Interviewer: The target is a late embryogenesis abundant protein from Acidobacteriota that contains a LEA-2 subgroup domain, and we may be looking at just one domain of it. The binder is a 90-residue minibinder.

Target sequence: MKRLLAVASLLALTGCAAFDPTAALRAAAKDLKFSLDKVSPRLELAYPLDQSRLVLDMDLGVQNGSKEHLRTRAVGGSLNLATGGASHGLGVVAFPEGMDIAANGRSVLHAQVGLSYAQVKQAWGPIKAAALEHQAATWSLDGTAHLDVLGFDVAVPFKTSKGTGG

Starting binder: GTRRYYIKVNPDGSVDYLNEDPDVDDGDEIVVTFLYDPQEDDPAALDRYAVAAEEVVEELRRRGFELVAIRLFVEGGYLVLVLHFRRVPQ

Backbone model:
């Protein structure tokens, strides 16, 4: 009786101190790998012409090498374009919320980013070079994935880029 | 038939008409092609290009044509805007 109670008490104390039900999921989240797989610019021309916009069709690959299934709350960040050296901010990208990231696999998140006529004017040279002239360009995403870990938000920053044209 | 007009837009905002349509009233379709300086990276130039194009749209609307397609691309050393119009049936 005393030996069993002493062992149970010690195991209970050790268990409480060492137990973290989120540890495997947080580790899996930290090991996610992000890649910008596709950036496809296209002009949506309208009348009046100041109603036109540039649309970017984007694919973000998420590699999960762990055995843990993960679920996003939010994924997004700042999109930048570089042609000829200088980087230009294009705005914020948000991917669909509540997406499943399969265990031992790769998931692809799709987003569409619309740039207004005013936004295109702010970066006209780079946008013309990349989207209309098809010159070599680098699209970069400085983002954060917010994962749902047993009701807690785990933020995972990432940076990735994709070259187009040239 | 189809009437084709070519308009060069200069850096100062002036326009040069590169051809004239000798038979304006016979066609059911009109295609207007604007040639813009591809080296112009000034954001204000986009507004000048838009104004020039919208003046043509309004004039052709008054003459019974509707705009049915817009295209923008780079070709032959120019930024090219193409407006396609069709006569509105009475």
């Amino acid at each position: 009786m005393k030996r069993l109670l002493a062992v149970a008490s010690l195991l209970a104390l050790t268990g409480c101190a060492a137990f973290d039900p989120t540890a495997a999921l947080r580790a899996a989240a930290k090991d996610l790998k992000f890649s910008l797989d596709k950036v496809s610019p296209r002009l949506e021309l309208a009348y009046p012409l100041d109603q036109s916009r540039l649309v970017l069709d984007m694919d973000l690959g998420v590699q999960n090498g762990s055995k843990e299934h993960l679920r996003t709350r939010a994924v997004g960040g700042s999109l930048n374009l570089a042609t000829g050296g200088a980087s230009h901010g294009l705005g914020v990208v948000a991917f669909p919320e509540g997406m499943d990231i399969a265990a031992n696999g790769r998931s692809v998140l799709h987003a569409q980013v619309g740039l207004s006529y005013a936004q295109v004017k702010q970066a006209w040279g780079p946008i013309k070079a990349a989207a209309l002239e098809h010159q070599a360009a680098t699209w970069s995403l400085d983002g954060t994935a917010h994962l749902d870990v047993l009701g807690f938000d785990v933020a995972v920053p990432f940076k990735t880029s994709k070259g187009t044209g040239g | 038939g189809t009437r084709r007009y070519y308009i060069k837009v200069n850096p100062d905002g002036s326009v040069d008409y590169l051809n004239e349509d000798p038979d304006v009233d016979d066609g059911d379709e009109i295609v207007v092609t604007f040639l813009y300086d591809p080296q112009e990276d000034d954001p204000a130039a986009l507004d000048r290009y838009a104004v020039a194009a919208e003046e043509v749209v309004e004039e052709l609307r008054r003459r019974g044509f509707e705009l049915v397609a817009i295209r923008l691309f780079v070709e032959g050393g120019y930024l090219v805007l193409v407006l396609h119009f069709r006569r509105v049936p009475q």

What is the site like?

Designer: One side is a hydrophobic stretch of the target, made of L43, L45, A46, Y47 and L49. The other is helical, with aromatic Y117 and W124 among charged K121, K128 and E133. Every structure and binding effect here is a computer prediction, not a measurement. Each trial mutates the best design so far, the parent, and is compared with it.

Interviewer: The first trial changes E to F at position 54, in the binder's helix. What happens?

Designer: It gives a large predicted loss. E54 rests against the target's Y47, but with phenylalanine there the model finds no reliable placement for the binder. An aromatic neighbour evidently does not guarantee that a second ring will fit.

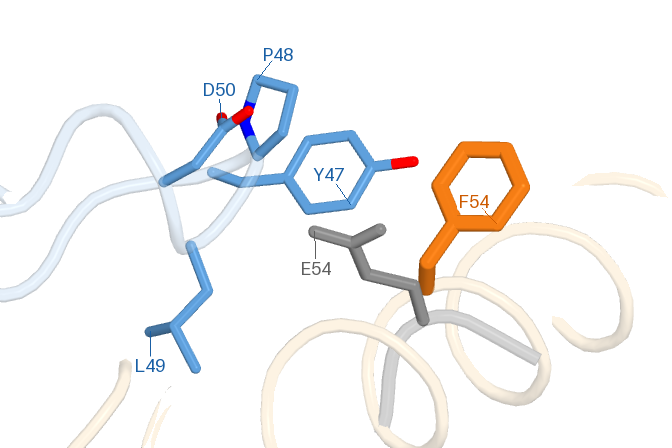
E to F at position 54, with the old side chain gray, the new one orange, and target Y47, P48, L49 and D50 blue. Dashes in these pictures mark polar contacts in a single prediction; the description keeps to bonds found in a majority of the models.

Interviewer: What about L to E at position 67 with L to F at position 72, both in the fourth strand?

Designer: That binder is far less likely to bind, by the model. Position 67 lets go of target Y47, while position 72 keeps target L45 but trades L43 and L132 for A46 and L49. The binder shifts and loses its backbone hydrogen bonds to target Y117. Either the new charge or the added bulk could be responsible.

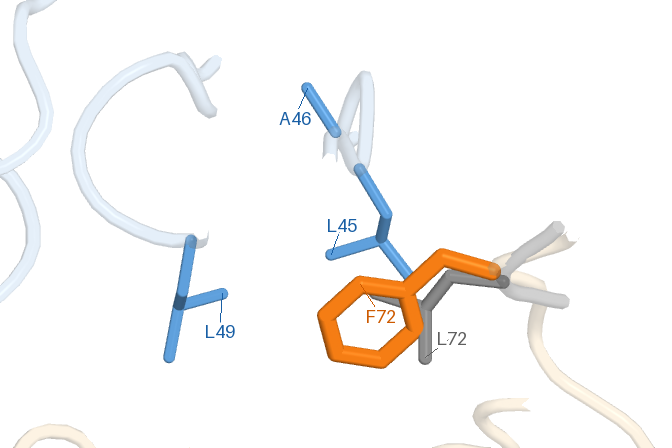
L to F at position 72 near target L45, A46 and L49, with the old binder laid onto the new pose.

Interviewer: And E to R at position 54?

Designer: A predicted gain, and this becomes the parent. Arginine only brushes target Y47, where glutamate lay against it, so closer packing is not the explanation. Reversing the charge near the target's D50 may help, though that is an inference.

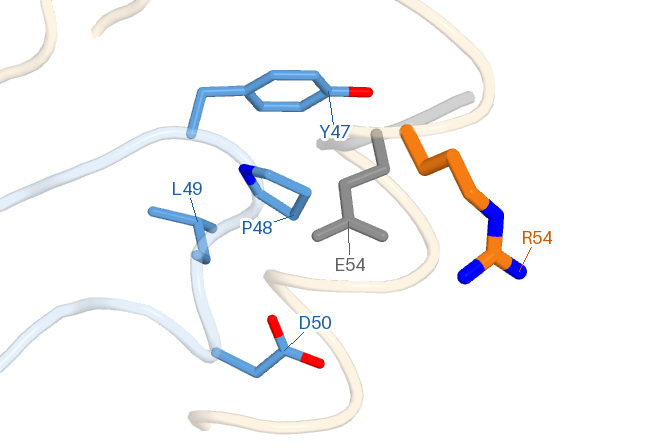
E to R at position 54, beside target Y47, P48, L49 and D50.

Interviewer: How does Y to R at position 49, in the helix, fare?

Designer: The predicted loss is large. The binder's Y49 makes only glancing contact with the target's L49, yet arginine leaves no dependable binding arrangement. The ring may support the binder's own structure, or a charge may sit poorly beside that leucine.

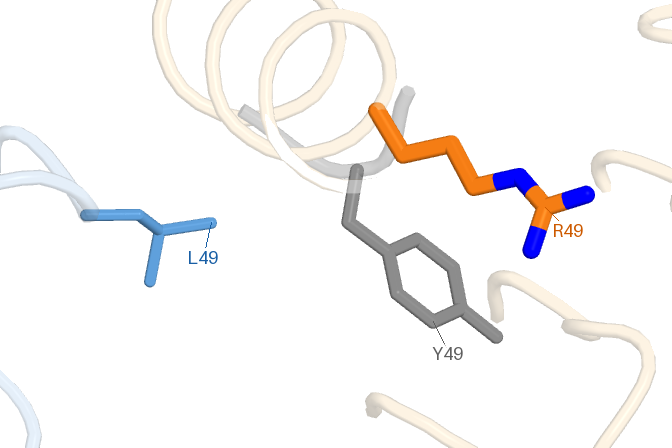
Y to R at position 49 near target L49, with the variant laid onto the earlier design's pose.

Interviewer: What comes of L to V at position 79, in the fifth strand?

Designer: By the model, it is less likely to bind. Leucine reaches target W124, whereas the shorter valine merely grazes target K128. The binder's P38 gains a backbone hydrogen bond to K128, which apparently does not make up for the lost reach.

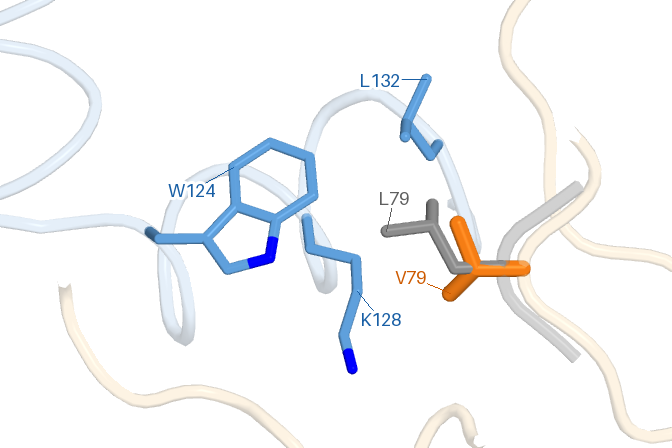
L to V at position 79, with target W124, K128 and L132.

Interviewer: Next comes L to V at position 18, in a loop, with R to D at position 63, in the helix.

Designer: Together they bring a large predicted loss. Neither position holds a lasting contact with the target before or after. The binder's V74 loses a contact with target K128 that it has in the parent, but the contacts do little to explain so large an effect.

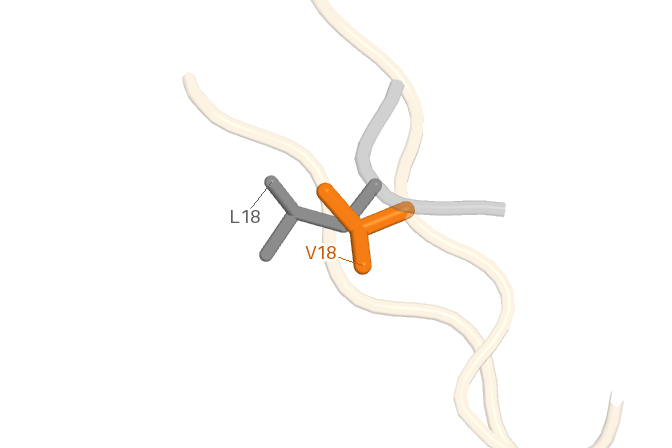
L to V at position 18, with no target residue close enough to be drawn.

Interviewer: What about A to L at position 45, in the helix, with I to H at position 70, in the fourth strand?

Designer: The model makes binding much less likely. The parent's A45 has no stable contact, but its I70 nestles among target L45, A46, Y47 and L49. The variant cannot be docked with confidence. A polar histidine in that greasy patch is a plausible cause, although the pair does not isolate it.

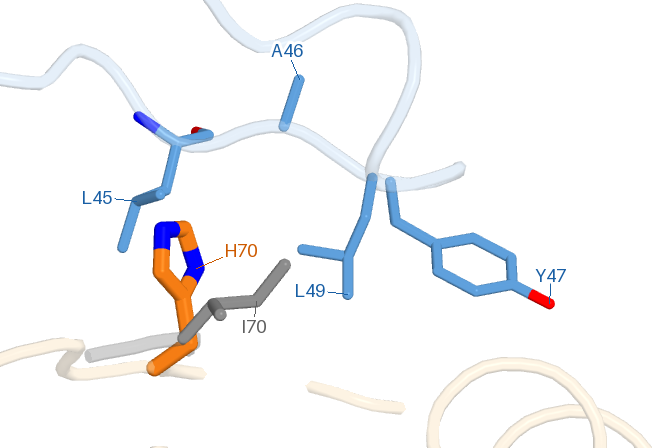
I to H at position 70 near target L45, A46, Y47 and L49, with the variant laid onto the earlier design's pose.

Interviewer: And I to V at position 70, alone?

Designer: Also a large predicted loss. Valine keeps the branched, hydrophobic character and is only one carbon smaller, yet the binder no longer has a convincing position on the target. This suggests that the patch needs to be filled quite exactly.

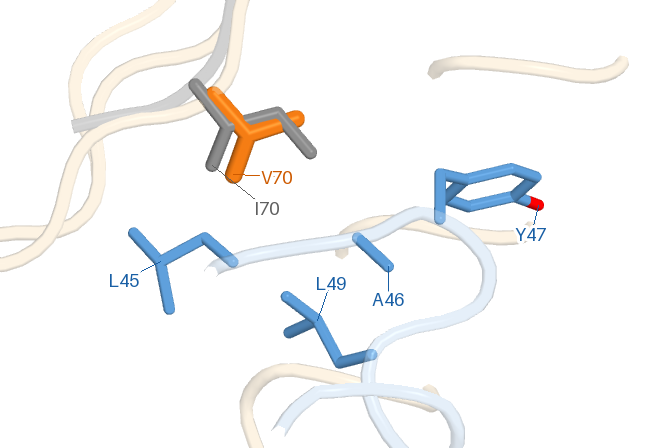
I to V at position 70, among target L45, A46, Y47 and L49.

Interviewer: What does R to K at position 54 do?

Designer: It produces a predicted loss. Both side chains just skim target Y47. Elsewhere, target K128 gains a backbone hydrogen bond with the binder's P38 and loses its contact with V74. Positive charge alone seems not to account for arginine's advantage, and the contacts leave the difference unexplained.

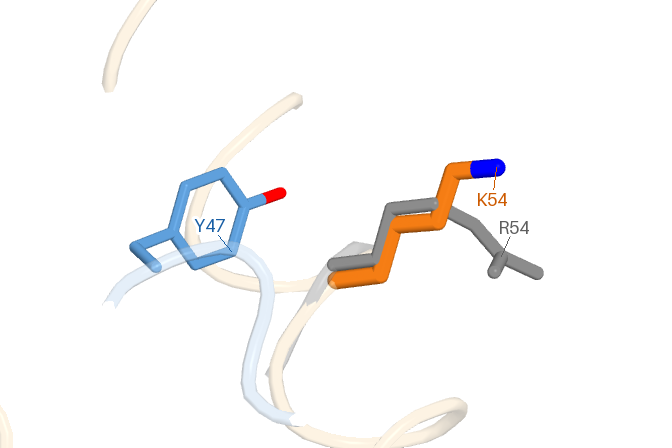
R to K at position 54, next to target Y47.

Interviewer: How about L to F at position 46, in the helix?

Designer: Binding becomes far less likely, by the model. Phenylalanine keeps leucine's backbone hydrogen bond to target Y117 and its packing against Y117, K121 and W124, and it adds target V120. Touching more need not mean fitting better, and the ring may crowd this surface.

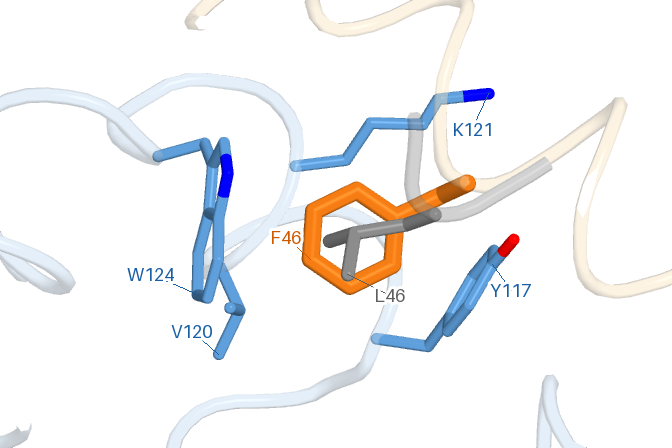
L to F at position 46, with target Y117, V120, K121 and W124.

Interviewer: And L to I at position 67?

Designer: A large predicted loss follows. Either residue lies against target Y47, and the only contact lost is between the binder's V74 and target K128. Isoleucine branches closer to the backbone, so shape may matter here even when size is unchanged.

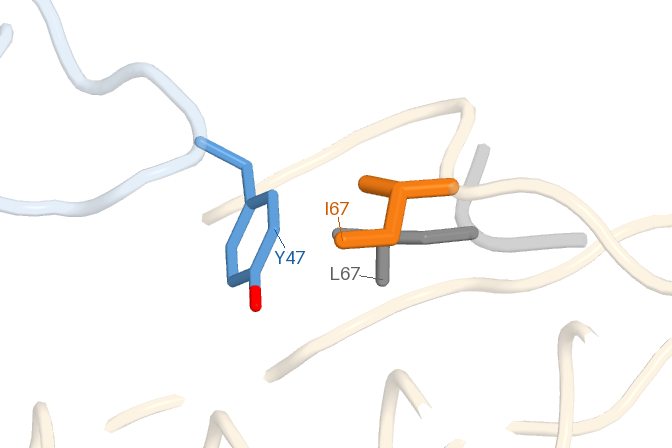
L to I at position 67, beside target Y47.

Interviewer: What about L to F at position 67?

Designer: That too is much less likely to bind, by the model. The ring still meets target Y47, but the binder's I70 comes off that tyrosine and V74 comes off target K128, while P38 gains a backbone hydrogen bond to K128. The bulkier residue may disturb how its neighbours share Y47.

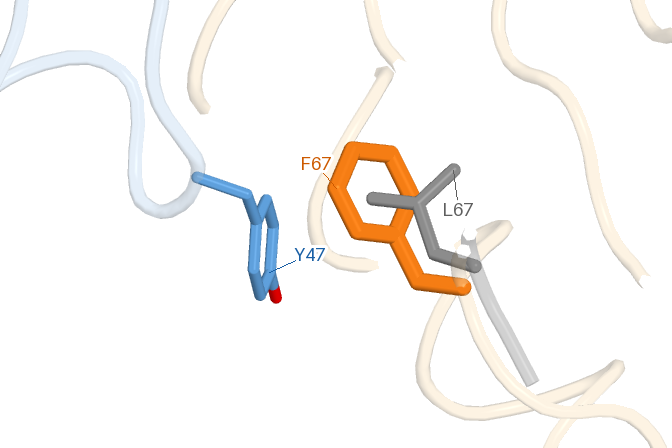
L to F at position 67, beside target Y47.

Interviewer: What happens with P to W at position 43, early in the helix?

Designer: The result is a large predicted loss. Tryptophan touches target K121 and W124, as the parent's proline does, but the binder's D41 parts from target G125. Proline often suits the start of a helix, and its rigidity may help to position the adjoining loop.

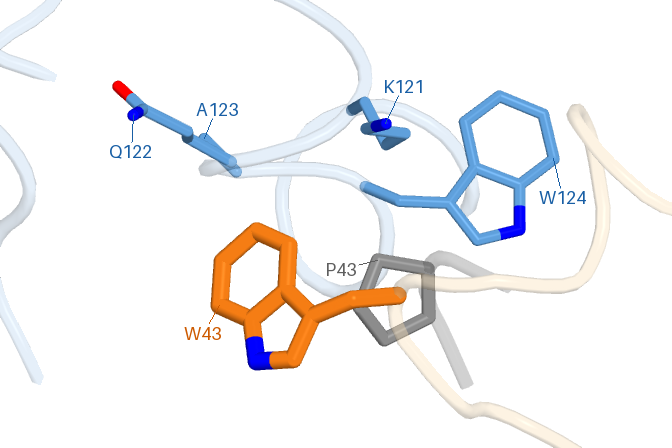
P to W at position 43, with target K121, Q122, A123 and W124.

Interviewer: And A to V at position 45?

Designer: This one is more likely to bind, by the model, and V45 joins R54 in the parent. Alanine makes no consistent contact, while valine reaches target W124. A slightly larger hydrophobic side chain probably covers more of that broad ring. The earlier leucine here came with a mutation at position 70, so it sets no size limit.

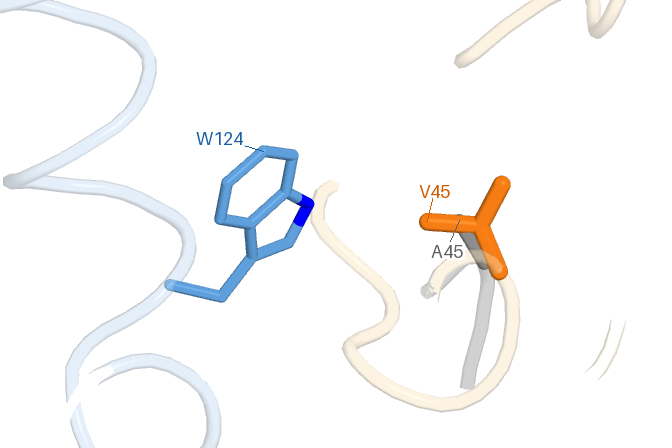
A to V at position 45, next to target W124.

Interviewer: How does D to L at position 41, in the loop before the helix, turn out?

Designer: It is a large predicted loss. Aspartate sits against target G125 and forms a salt bridge with target K128. Leucine cannot pair with that charge, which may be why the model no longer settles on a bound arrangement.

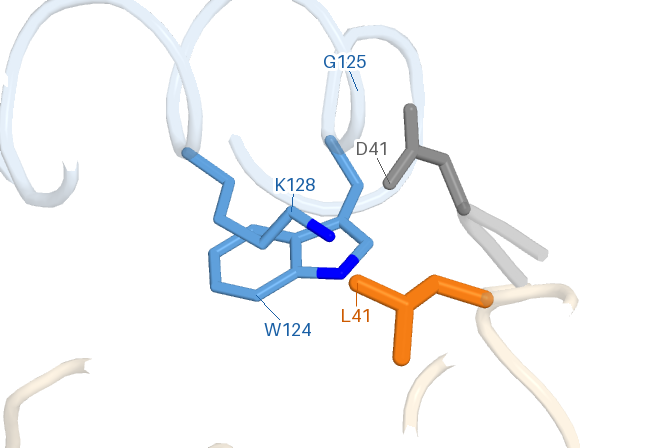
D to L at position 41 near target W124, G125 and K128, with the variant laid onto the earlier design's pose.

Interviewer: What about L to I at position 46 together with I to Y at position 70?

Designer: The model finds that variant far less likely to bind. Position 46 keeps only its packing against target Y117, and position 70 only target Y47. The binder shifts, picking up contacts with target L49 and K128, but its D47 loses a backbone hydrogen bond to Y117, V74 leaves target E133, and L79 leaves target W124. Both sides of the site are disturbed at once, so neither mutation can take the blame alone.

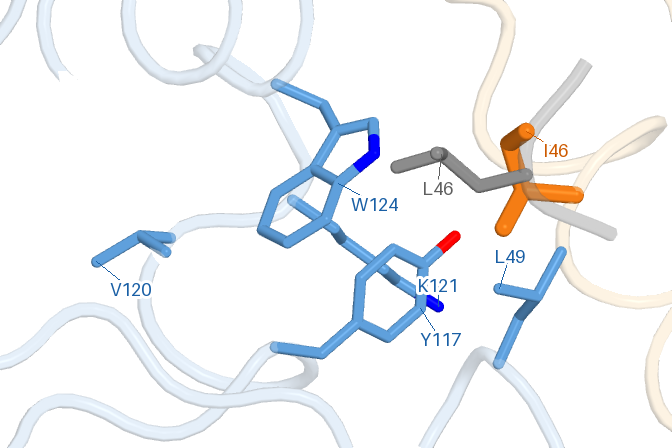
L to I at position 46, with target L49, Y117, V120, K121 and W124.

Interviewer: And R to Y at position 71, in the fourth strand?

Designer: Predicted binding is essentially unchanged, and the parent stays. Arginine and tyrosine each make only faint contact with target L45. Side chains alternate sides along a strand, so this one probably points away from the face that the binder's I70 and L72 present.

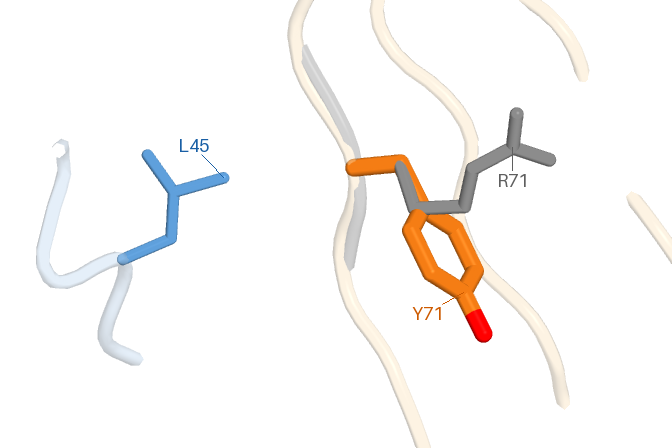
R to Y at position 71, near target L45.

Interviewer: What comes of P to S at position 38, in a loop, with R to Y at position 48, in the helix?

Designer: They give a predicted gain, and both are kept. Where proline hardly reaches target K128, serine makes a backbone hydrogen bond with it, and the binder's E40 gains one too. Position 48 has no persistent target contact either way. A more flexible loop may settle better around the lysine, but neither mutation is tested alone, and similar bonds appear in variants with predicted losses.

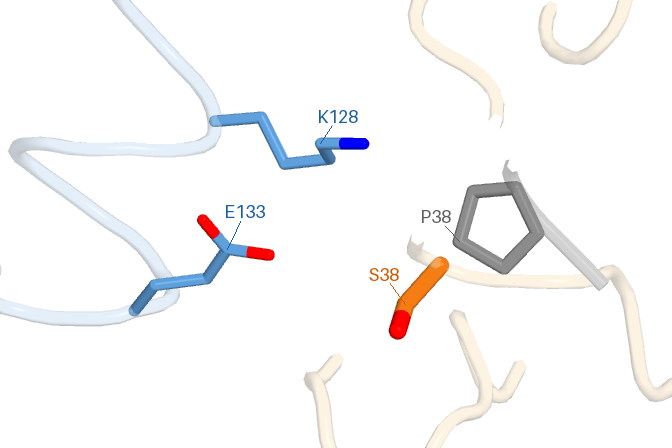
P to S at position 38, with target K128 and E133.

Interviewer: Which design comes out best overall?

Designer: That one, which carries S38, V45, Y48 and R54 and shows a large predicted gain over the start, with a confidently modelled interface.

Final binder: GTRRYYIKVNPDGSVDYLNEDPDVDDGDEIVVTFLYDSQEDDPAVLDYYAVAAREVVEELRRRGFELVAIRLFVEGGYLVLVLHFRRVPQ

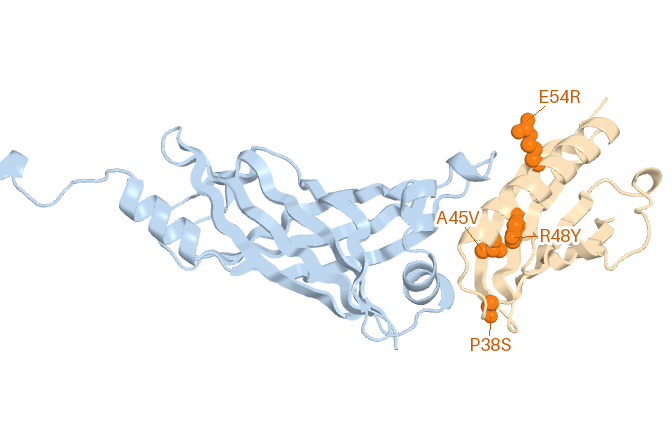
The whole final complex, with the target pale blue, the binder pale orange, and side chains that differ from the start as orange spheres.

Interviewer: So what does this target want from a binder?

Designer: The predictions favor closely fitted aliphatic side chains on both sides of the site. Against the target's stretch from L43 to L49, that means the binder's L67, I70 and L72, with single mutations supporting leucine at 67 and isoleucine at 70. Around target W124, they favor proline at binder position 43, valine at 45, and leucine at 46 and 79.

Polar contacts complete the modelled interface. The binder's acidic D41 and D47 pair with target K128 and K121 respectively, and backbone hydrogen bonds link its helix to target Y117 and its loop to K128. Arginine is the best residue tried at binder position 54, and S38 and Y48 are favored as a pair.

The predictions argue against aromatic rings at binder positions 43, 46, 54 and 67, against shortening I70 or L79, and against removing the charge of D41. Even a conservative mutation, or a pair away from the interface, can bring a large predicted loss.